# Fitting a minibinder to the helices of a dITP/XTP pyrophosphatase

The surface covered by this binder lies on a dITP/XTP pyrophosphatase from Myxococcota and is built from two helical stretches, one near each end of the chain. Both are rich in alanine, with larger aliphatic and polar side chains scattered among them.

Target sequence: MSRRLVLATSNPHKVTELAVIVRAAGLPLTVCSARSLGPAPEVAEDQGSFEAHARLKALTIAEWLRSRGEPGTTLVLADDSGICVEALDGAPGVDSAYFAGPQADDAANNARLVAELNARGLDRSPAYYLCVLALTRVDGAPIAGADEAVRLFTGRWDGTVRTTPRGSGGFGYDPYFWPTGSDRSSAELPPAEKNALSHRGRATAQLLAALPAVLAC

Starting binder, 68 residues: MEEFSEEEEEEVYIYARAFILWMLEKGDFEEIEEFLKKQLKREDYSEARKRFLRRLLKVLREERRARR

Structure prediction before any mutation:
Amino acid sequence: MSRRLVLATSNPHKVTELAVIVRAAGLPLTVCSARSLGPAPEVAEDQGSFEAHARLKALTIAEWLRSRGEPGTTLVLADDSGICVEALDGAPGVDSAYFAGPQADDAANNARLVAELNARGLDRSPAYYLCVLALTRVDGAPIAGADEAVRLFTGRWDGTVRTTPRGSGGFGYDPYFWPTGSDRSSAELPPAEKNALSHRGRATAQLLAALPAVLAC
Amino acid sequence: MEEFSEEEEEEVYIYARAFILWMLEKGDFEEIEEFLKKQLKREDYSEARKRFLRRLLKVLREERRARR
Repeated sequence: MSRRLVLATSNPHKVTELAVIVRAAGLPLTVCSARSLGPAPEVAEDQGSFEAHARLKALTIAEWLRSRGEPGTTLVLADDSGICVEALDGAPGVDSAYFAGPQADDAANNARLVAELNARGLDRSPAYYLCVLALTRVDGAPIAGADEAVRLFTGRWDGTVRTTPRGSGGFGYDPYFWPTGSDRSSAELPPAEKNALSHRGRATAQLLAALPAVLAC
Repeated sequence: MEEFSEEEEEEVYIYARAFILWMLEKGDFEEIEEFLKKQLKREDYSEARKRFLRRLLKVLREERRARR
């Protein structure tokens, strides 16, 4: 029987993408979302770091699954991602999805980014995207490659944000972000190039490299 | 039947390339190629796992050619 890998996300695209990759990599895992298993708890996003947020999400979902009788060997994966802008002292950082408020969409968040840069007399700033993945077991046993119950994988994508957008691809802040060494915004990159170089791609590569050892336990 | 749709094949390619680029941050093309070839000789790997390793090797070679 294949072990479960439960994603602490309601985004069905994230579940589908990881399921395809896990299957293609020949890993004996069944990928599903926490919501597919029941009324998953909401996790407060009031921590000061991506690592703390990702860890809290993973542990909260693992505890919830344990209370529902999920096998102890089931794996839980959570993520926390965002953009950090140097001129804004790292903002929006952990608040990237809510930069323009609790109901913000991408357009509102990007408008706030531009306004904050304009208020400082800047048309650009060094910036980076960050993705932290947190992996844990439902039973809380140590994860191979870590000294504790949670193993973190971190991907970083350096670049520059600008106040004038280009491109229509991608999502979020992508029209405003120029990867280091690129003459195109991340919204102008072909999906294969963008996603292979991105913070999420880098973190996922590390996860995929670690999973065989994790599954051997 | 290990058949992937065109969209799924694109996703697999993306992550295979991400994996290769991450390995290249740590090693050079020759070291990575030798490692992948060694992994392909393992008898305890499933056919699906070997197919993935062959895909990684193909992507590595493509990346090498693109940088020349």

All structures here were computed, and the binding outcomes are predictions drawn from those models rather than measurements.

The binder laid its first helix across both stretches. Near the target's N-terminus, binder Phe4, Glu8 and Val12 covered target Val20, Arg23 and Ala24. Farther along, binder Ile14 through Glu25 faced the target segment from Ala192 to Ala209. From the third helix, binder Arg49 and Phe52 reached the patch around target Ala24 and Ala25. Each mutant was compared with its parent, the best design up to that point.

## 1. Position 19

Changing phenylalanine 19 to tyrosine, in the first helix, was expected to enhance affinity. Both rings rested against target Leu208 and Ala209. Tyrosine preserves the aromatic surface that suits this nonpolar patch, but its hydroxyl made no identified hydrogen bond, so the contacts left the gain unexplained. This mutant became the parent.

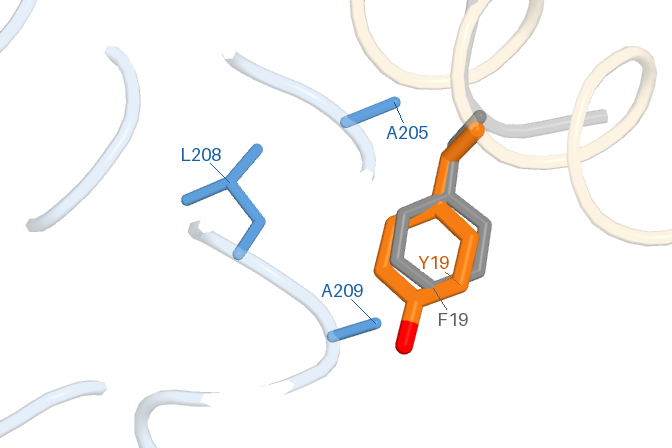
Phenylalanine 19 to tyrosine beside target Ala205, Leu208 and Ala209, with the old side chain gray, the new one orange and target residues blue. Here and below, any dashes link polar atoms that lie close in one sampled model; only those that persist from model to model count as bonds in the text.

## 2. Positions 14, 17 and 21

Together, isoleucine 14 to threonine, arginine 17 to asparagine and leucine 21 to tryptophan were expected to hurt badly. In the parent, binder Ile14 touched target Ala192 and Asn195, while binder Arg17 and Leu21 both leaned on target Ala196. The mutant could not be placed reliably on the target. Shortening one side chain and enlarging another over the same alanine may have spoiled the fit, but no single substitution could be blamed. The parent was kept.

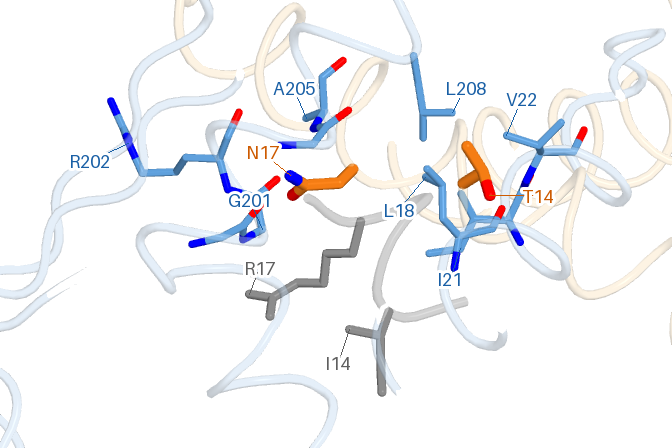
Arginine 17 to asparagine and isoleucine 14 to threonine, overlaid on the parent's pose, with target residues including Ile21, Arg200, Gly201 and Thr204.

## 3. Positions 4, 18 and 22

A large loss of affinity was predicted for phenylalanine 4 to leucine, alanine 18 to tyrosine and tryptophan 22 to methionine. Binder Ala18 had fitted against target Ala196 and Gly201, whereas the tyrosine lay on target Arg202 and Ala205. Binder Met22 kept target Ala205 and Gln206 but no longer reached Ala209. In the N-terminal loop, Leu4 only grazed the patch that Phe4 had covered, and neighboring binder contacts also rearranged.

An alanine facing a glycine lets two helices approach closely, so crowding at position 18 was a plausible cause, as was the missing indole. None of the three was kept.

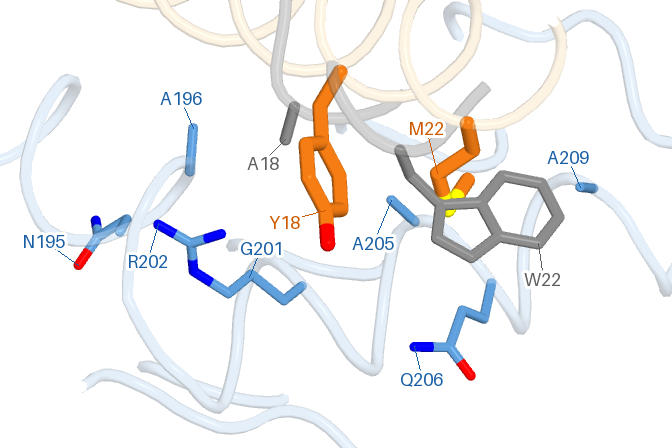
Alanine 18 to tyrosine and tryptophan 22 to methionine near target Ala196, Gly201, Arg202, Ala205, Gln206 and Ala209.

## 4. Positions 3, 8 and 10

The mutant combining glutamate 3 to aspartate, glutamate 8 to phenylalanine and glutamate 10 to alanine was expected to reduce affinity. Binder Phe8 still met target Val20 but could not keep the salt bridge to target Arg23, and binder Phe4 lost its own contact with Val20. Position 3 gave up a faint contact with Arg23, and position 10 was unengaged before and after. The new ring may have competed with Phe4 for the valine, though the grouping left that uncertain. The parent stayed.

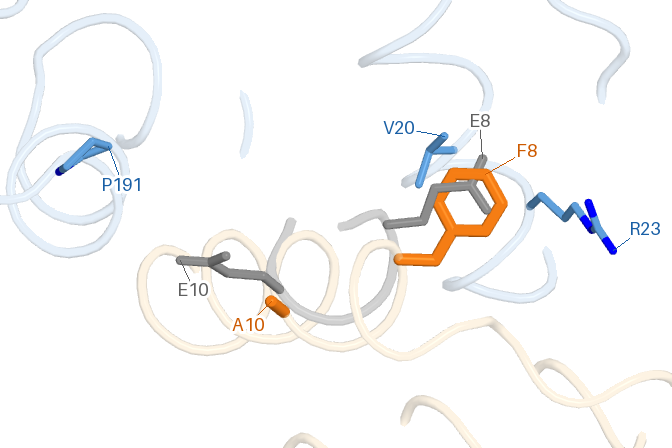
Glutamate 8 to phenylalanine and glutamate 10 to alanine, with target Val20, Arg23 and Pro191.

## 5. Positions 2, 4 and 22

Glutamate 2 to aspartate, phenylalanine 4 to tyrosine and tryptophan 22 to leucine were jointly expected to reduce affinity sharply. Each gave up a contact: binder Asp2 with target Arg23, Tyr4 with target Val20, and Leu22 with target Ala209. As in mutant 3, a smaller residue at position 22 fell short of that alanine. This suggested that the broad indole was useful, although neither mutant tested it alone. The set was dropped.

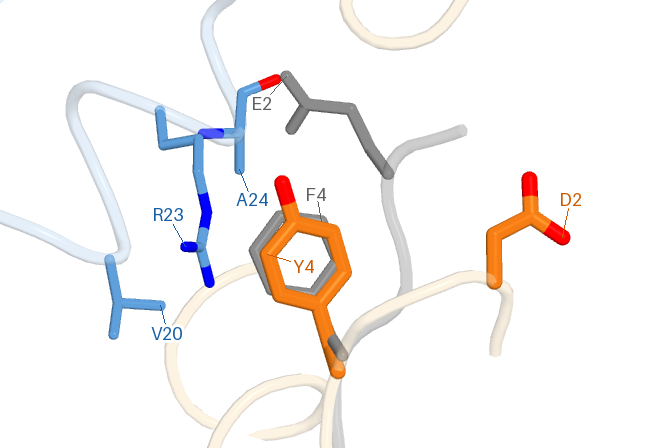
Phenylalanine 4 to tyrosine and glutamate 2 to aspartate beside target Val20, Arg23 and Ala24.

## 6. Position 11

Taking glutamate 11 to leucine, in the first helix, was expected to help. The binder's glutamate had sat close to target Glu17, pairing like charges. Leucine instead nestled against target Glu17, Val20 and Ile21. Relief of repulsion and added hydrophobic contact probably both contributed, and the gain came even though binder Glu8 lost its salt bridge to target Arg23. Leu11 was carried forward.

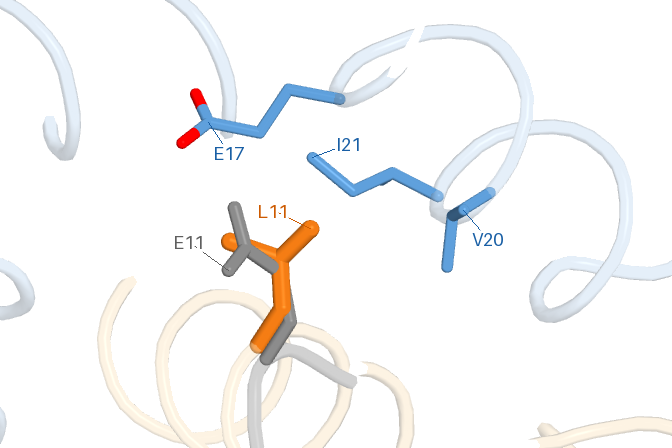
Glutamate 11 to leucine among target Glu17, Val20 and Ile21.

## 7. Positions 2, 12 and 52

With glutamate 2 to valine, valine 12 to isoleucine and phenylalanine 52 to tryptophan, affinity was expected to fall steeply. In the parent, binder Glu2 had no lasting partner, Val12 touched target Ala24, and Phe52 covered target Ala24 and Ala25. No dependable arrangement of the complex emerged for the mutant. Extra bulk around those alanines may have been too much, but there were no new contacts to check this against. The parent was retained.

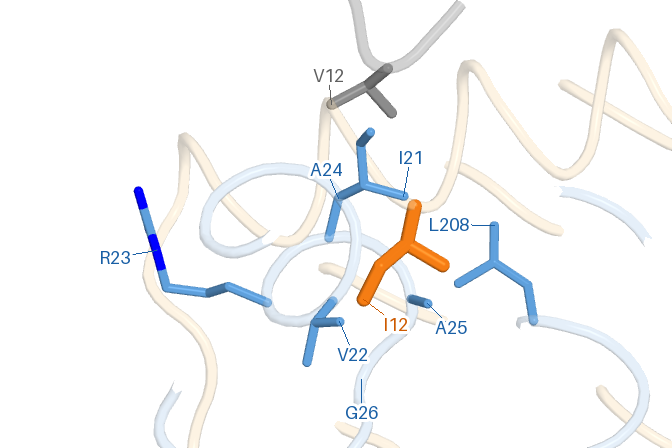
Valine 12 to isoleucine, overlaid on the parent's pose, near target residues including Ile21, Ala24 and Ala25.

## 8. Positions 17, 18 and 49

Arginine 17 to valine, alanine 18 to glycine and arginine 49 to leucine were expected to hurt severely in combination. Binder Arg17 and Ala18 had shared target Ala196, Ala18 also met target Gly201, and binder Arg49 had hydrogen-bonded to the backbone of target Ala25. Again the model could not settle on a placement. Leucine's side chain cannot make that bond, and valine and glycine are poorer helix formers than the residues they replaced, so several causes were possible. All three were discarded.

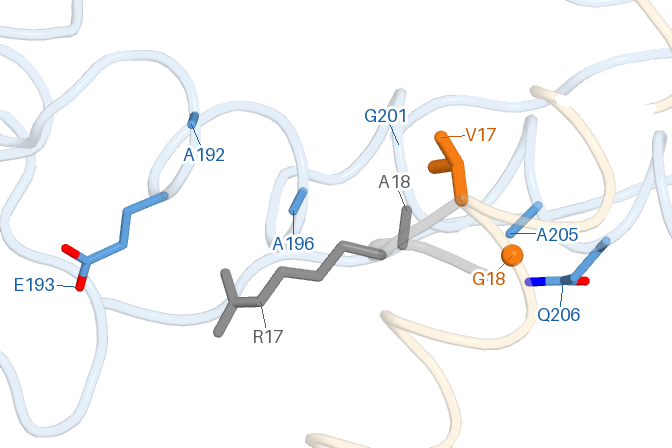
Arginine 17 to valine and alanine 18 to glycine, overlaid on the parent's pose, with target residues including Glu193, Ala196 and Gly201.

## 9. Position 52

On its own, phenylalanine 52 to isoleucine was expected to reduce affinity greatly. The ring had reached from the third helix to target Ala24 and Ala25, while isoleucine held no contact with the target. Binder Arg49 switched its backbone hydrogen bond from target Ala25 to Ala24, binder Phe4 left target Val20, and binder Leu11 left target Ile21. The Glu8 salt bridge returned without compensating. The flat ring apparently helped seat this whole end of the interface, and Phe52 stayed.

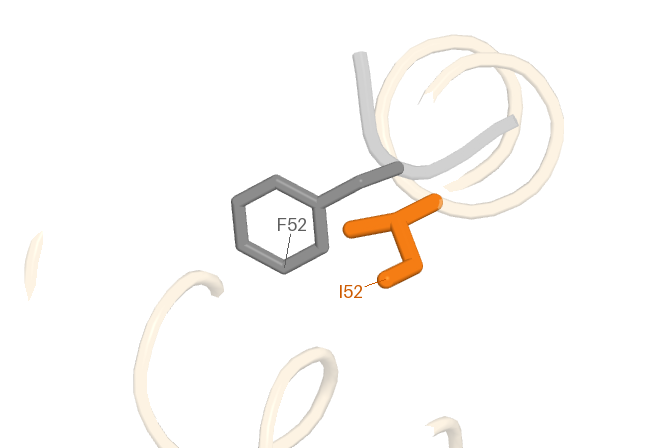
Phenylalanine 52 to isoleucine, with the parent overlaid on the mutant's pose and no target residue near enough to draw.

## 10. Position 48

Alanine 48 to glutamine, also in the third helix, was expected to hurt considerably. The alanine had just brushed target Ala24 and Gly26, and the glutamine lay against target Arg23 instead. Binder Glu8 regained its salt bridge, but Leu11 slipped off target Ile21. A longer side chain here may have nudged the binder out of position. The substitution was not kept.

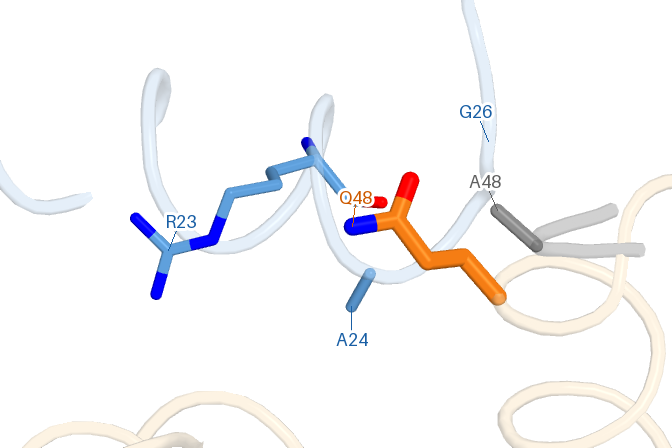
Alanine 48 to glutamine near target Arg23, Ala24 and Gly26.

## 11. Position 3

Little change in affinity was expected from glutamate 3 to glutamine. In this parent, the loop residue made a salt bridge and a backbone hydrogen bond to target Arg23. Glutamine kept only a glancing contact, while binder Glu8 took up a salt bridge to the same arginine. One acid may simply have stood in for the other. The parent was unchanged.

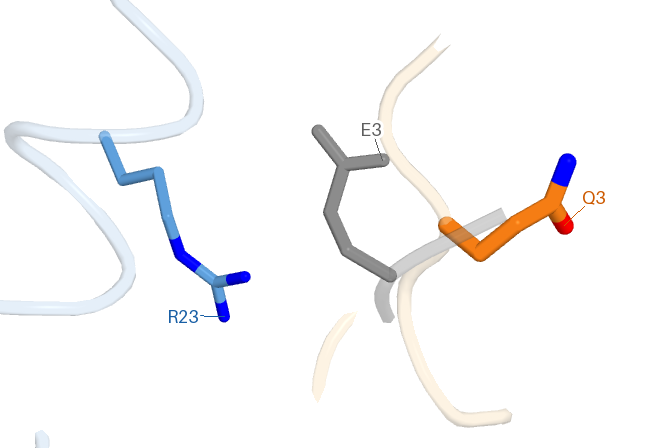
Glutamate 3 to glutamine beside target Arg23.

## 12. Positions 12, 14 and 53

Valine 12 to isoleucine, isoleucine 14 to serine and leucine 53 to isoleucine were together expected to enhance affinity. Binder Ile12 kept target Ala24 and extended to Val20. Binder Ser14 gave up target Ala196, retained Ala192 and Asn195, and added a hydrogen bond to Asn195. Position 53, in the third helix, stayed clear of the target. Elsewhere, binder Glu10 gained target Ala192 and Tyr15 gained Asn195, while binder Leu21 lost target Leu197.

A smaller residue at 14 may have let the helix settle closer, but the credit could not be divided. Ile12, also present in mutant 7, was evidently acceptable in this company. All three substitutions entered the parent.

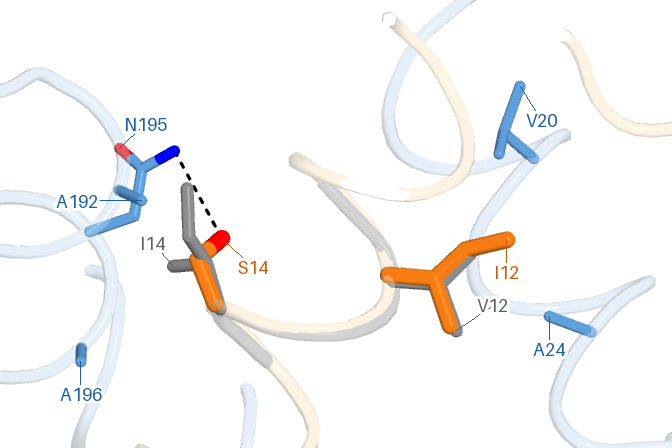
Isoleucine 14 to serine and valine 12 to isoleucine, with target Val20, Ala24, Ala192, Asn195 and Ala196.

## 13. Positions 4, 8 and 14

Phenylalanine 4 to leucine, glutamate 8 to leucine and serine 14 to glycine were expected neither to help nor to hurt appreciably. Binder Leu4 let go of target Val20, Arg23 and Ala24, while Leu8 kept Val20. Gly14 lost the hydrogen bond to target Asn195 and only skimmed that region. Neither the Phe4 ring nor the serine's bond seemed essential, unless Leu8 was offsetting their loss. The parent stood.

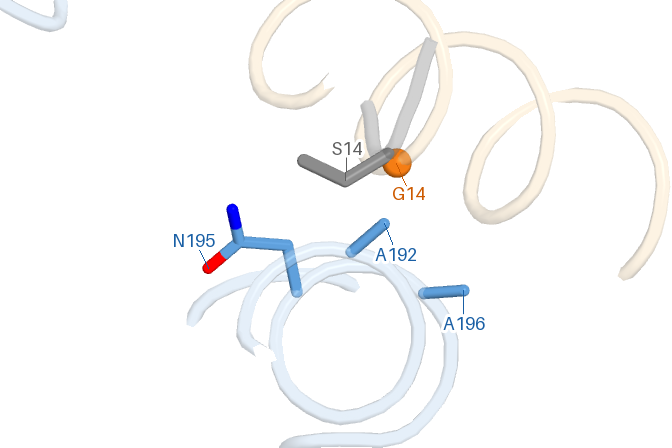
Serine 14 to glycine near target Ala192, Asn195 and Ala196.

## 14. Position 48

In the current parent, alanine 48 to glutamine was again expected to reduce affinity markedly. This time the glutamine found no lasting partner to replace the alanine's light touch on target Ala24 and Gly26. Binder Leu11 once more lost target Ile21, Glu10 lost target Ala192, and Tyr19 moved from target Leu208 to Ala205. Such distant changes suggested a shift of the whole binder. Ala48 was retained.

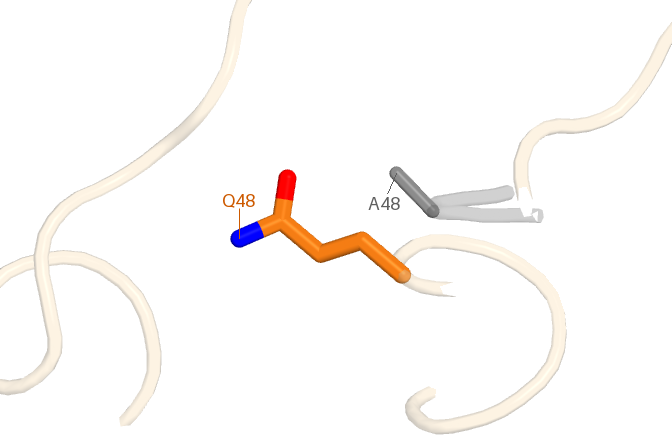
Alanine 48 to glutamine, with the parent overlaid on the mutant's pose and no target residue within drawing range.

## 15. Position 23

Methionine 23 to alanine, in the first helix, carried a large predicted loss of affinity. Neither residue engaged the target, yet binder Glu10, Leu11 and Tyr15 lost target Ala192, Ile21 and Asn195, respectively. The effect was presumably indirect, perhaps because methionine supported the binder's own helical packing. Met23 stayed.

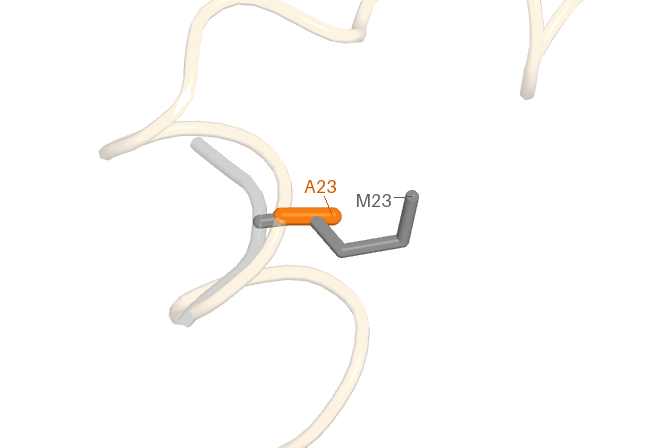
Methionine 23 to alanine, with no target residue close enough to show.

## 16. Position 2

Glutamate 2 to valine was expected to leave affinity about the same. Neither side chain held on to the target from this spot in the N-terminal loop. With Ile12 also tolerated, the result pointed to Trp52, or its combination with the other substitutions, as the likelier trouble in mutant 7. The parent was kept.

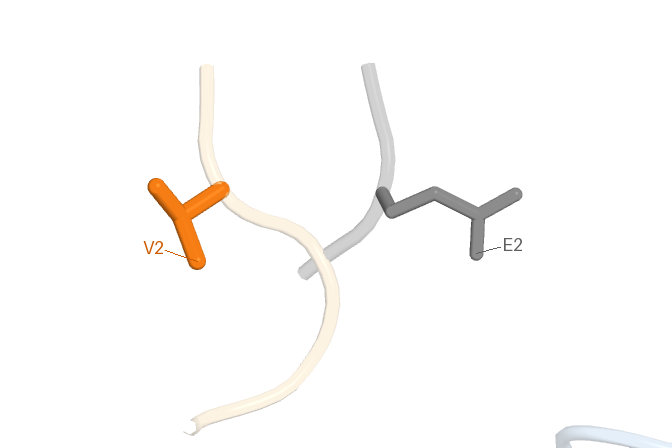
Glutamate 2 to valine, with the parent overlaid on the mutant's pose and no target residue nearby to draw.

## 17. Position 17

By itself, arginine 17 to valine was expected to hurt greatly. Valine still touched target Ala196, as arginine had, but binder Glu10 lost target Ala192, Arg49 lost its hydrogen bond to target Ala25, and Phe52 lost target Ala24. The local contact did not account for this. Arginine's length, charge or helix preference may have steadied the complex, which would also fit mutants 2 and 8. Arg17 remained.

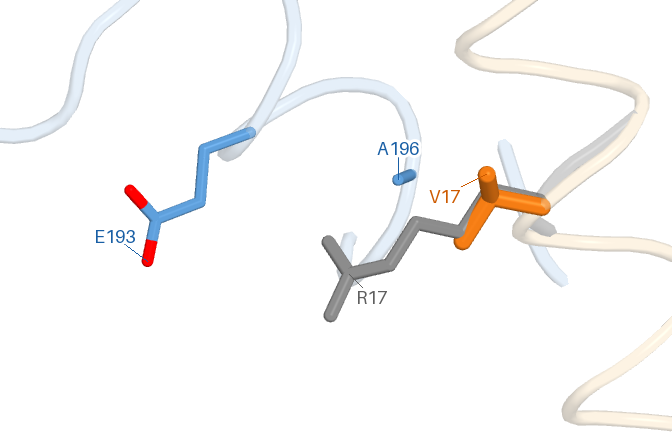
Arginine 17 to valine near target Glu193 and Ala196.

## The resulting design

The best design was mutant 12, which carried glutamate 11 to leucine, valine 12 to isoleucine, isoleucine 14 to serine, phenylalanine 19 to tyrosine and leucine 53 to isoleucine. It was expected to bind far better than the starting design, and its interface was modeled with confidence.

Final binder: MEEFSEEEEELIYSYARAYILWMLEKGDFEEIEEFLKKQLKREDYSEARKRFIRRLLKVLREERRARR

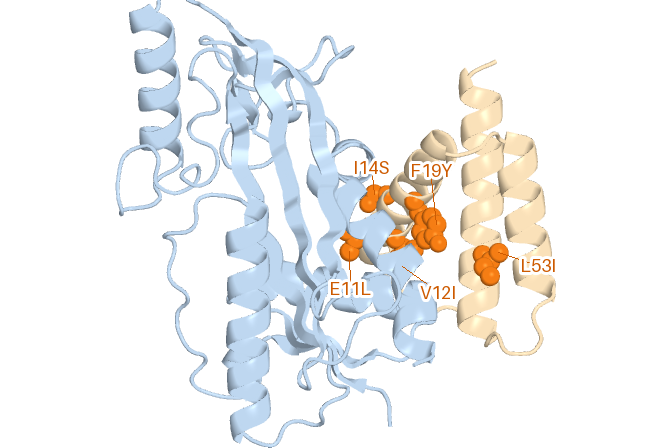
The final complex, with the target pale blue, the binder pale orange and side chains that differ from the start as orange spheres.

## What this target wants from a binder

On the target's N-terminal helix, the predictions favored nonpolar cover: leucine rather than an acid at binder position 11, facing target Glu17, Val20 and Ile21, and phenylalanine at 52, over target Ala24 and Ala25. Isoleucine fitted at binder position 12, and Arg49 supplied a hydrogen bond to the target backbone. Salt bridges to target Arg23 appeared dispensable.

Along the C-terminal stretch, they favored tyrosine at binder position 19, against target Leu208 and Ala209, and arginine at 17, over target Ala196. Evidence from grouped substitutions also supported a small residue at 14 near target Asn195, alanine at 18 opposite target Gly201, and tryptophan at 22 reaching target Ala209. Binder Tyr15 bridged the two target stretches and Glu25 paired with target Arg202, though neither was varied.

The clearest things to avoid were isoleucine at binder position 52, valine at 17, glutamine at 48 and alanine at 23. The last two showed that residues with little or no target contact could still matter greatly to predicted affinity.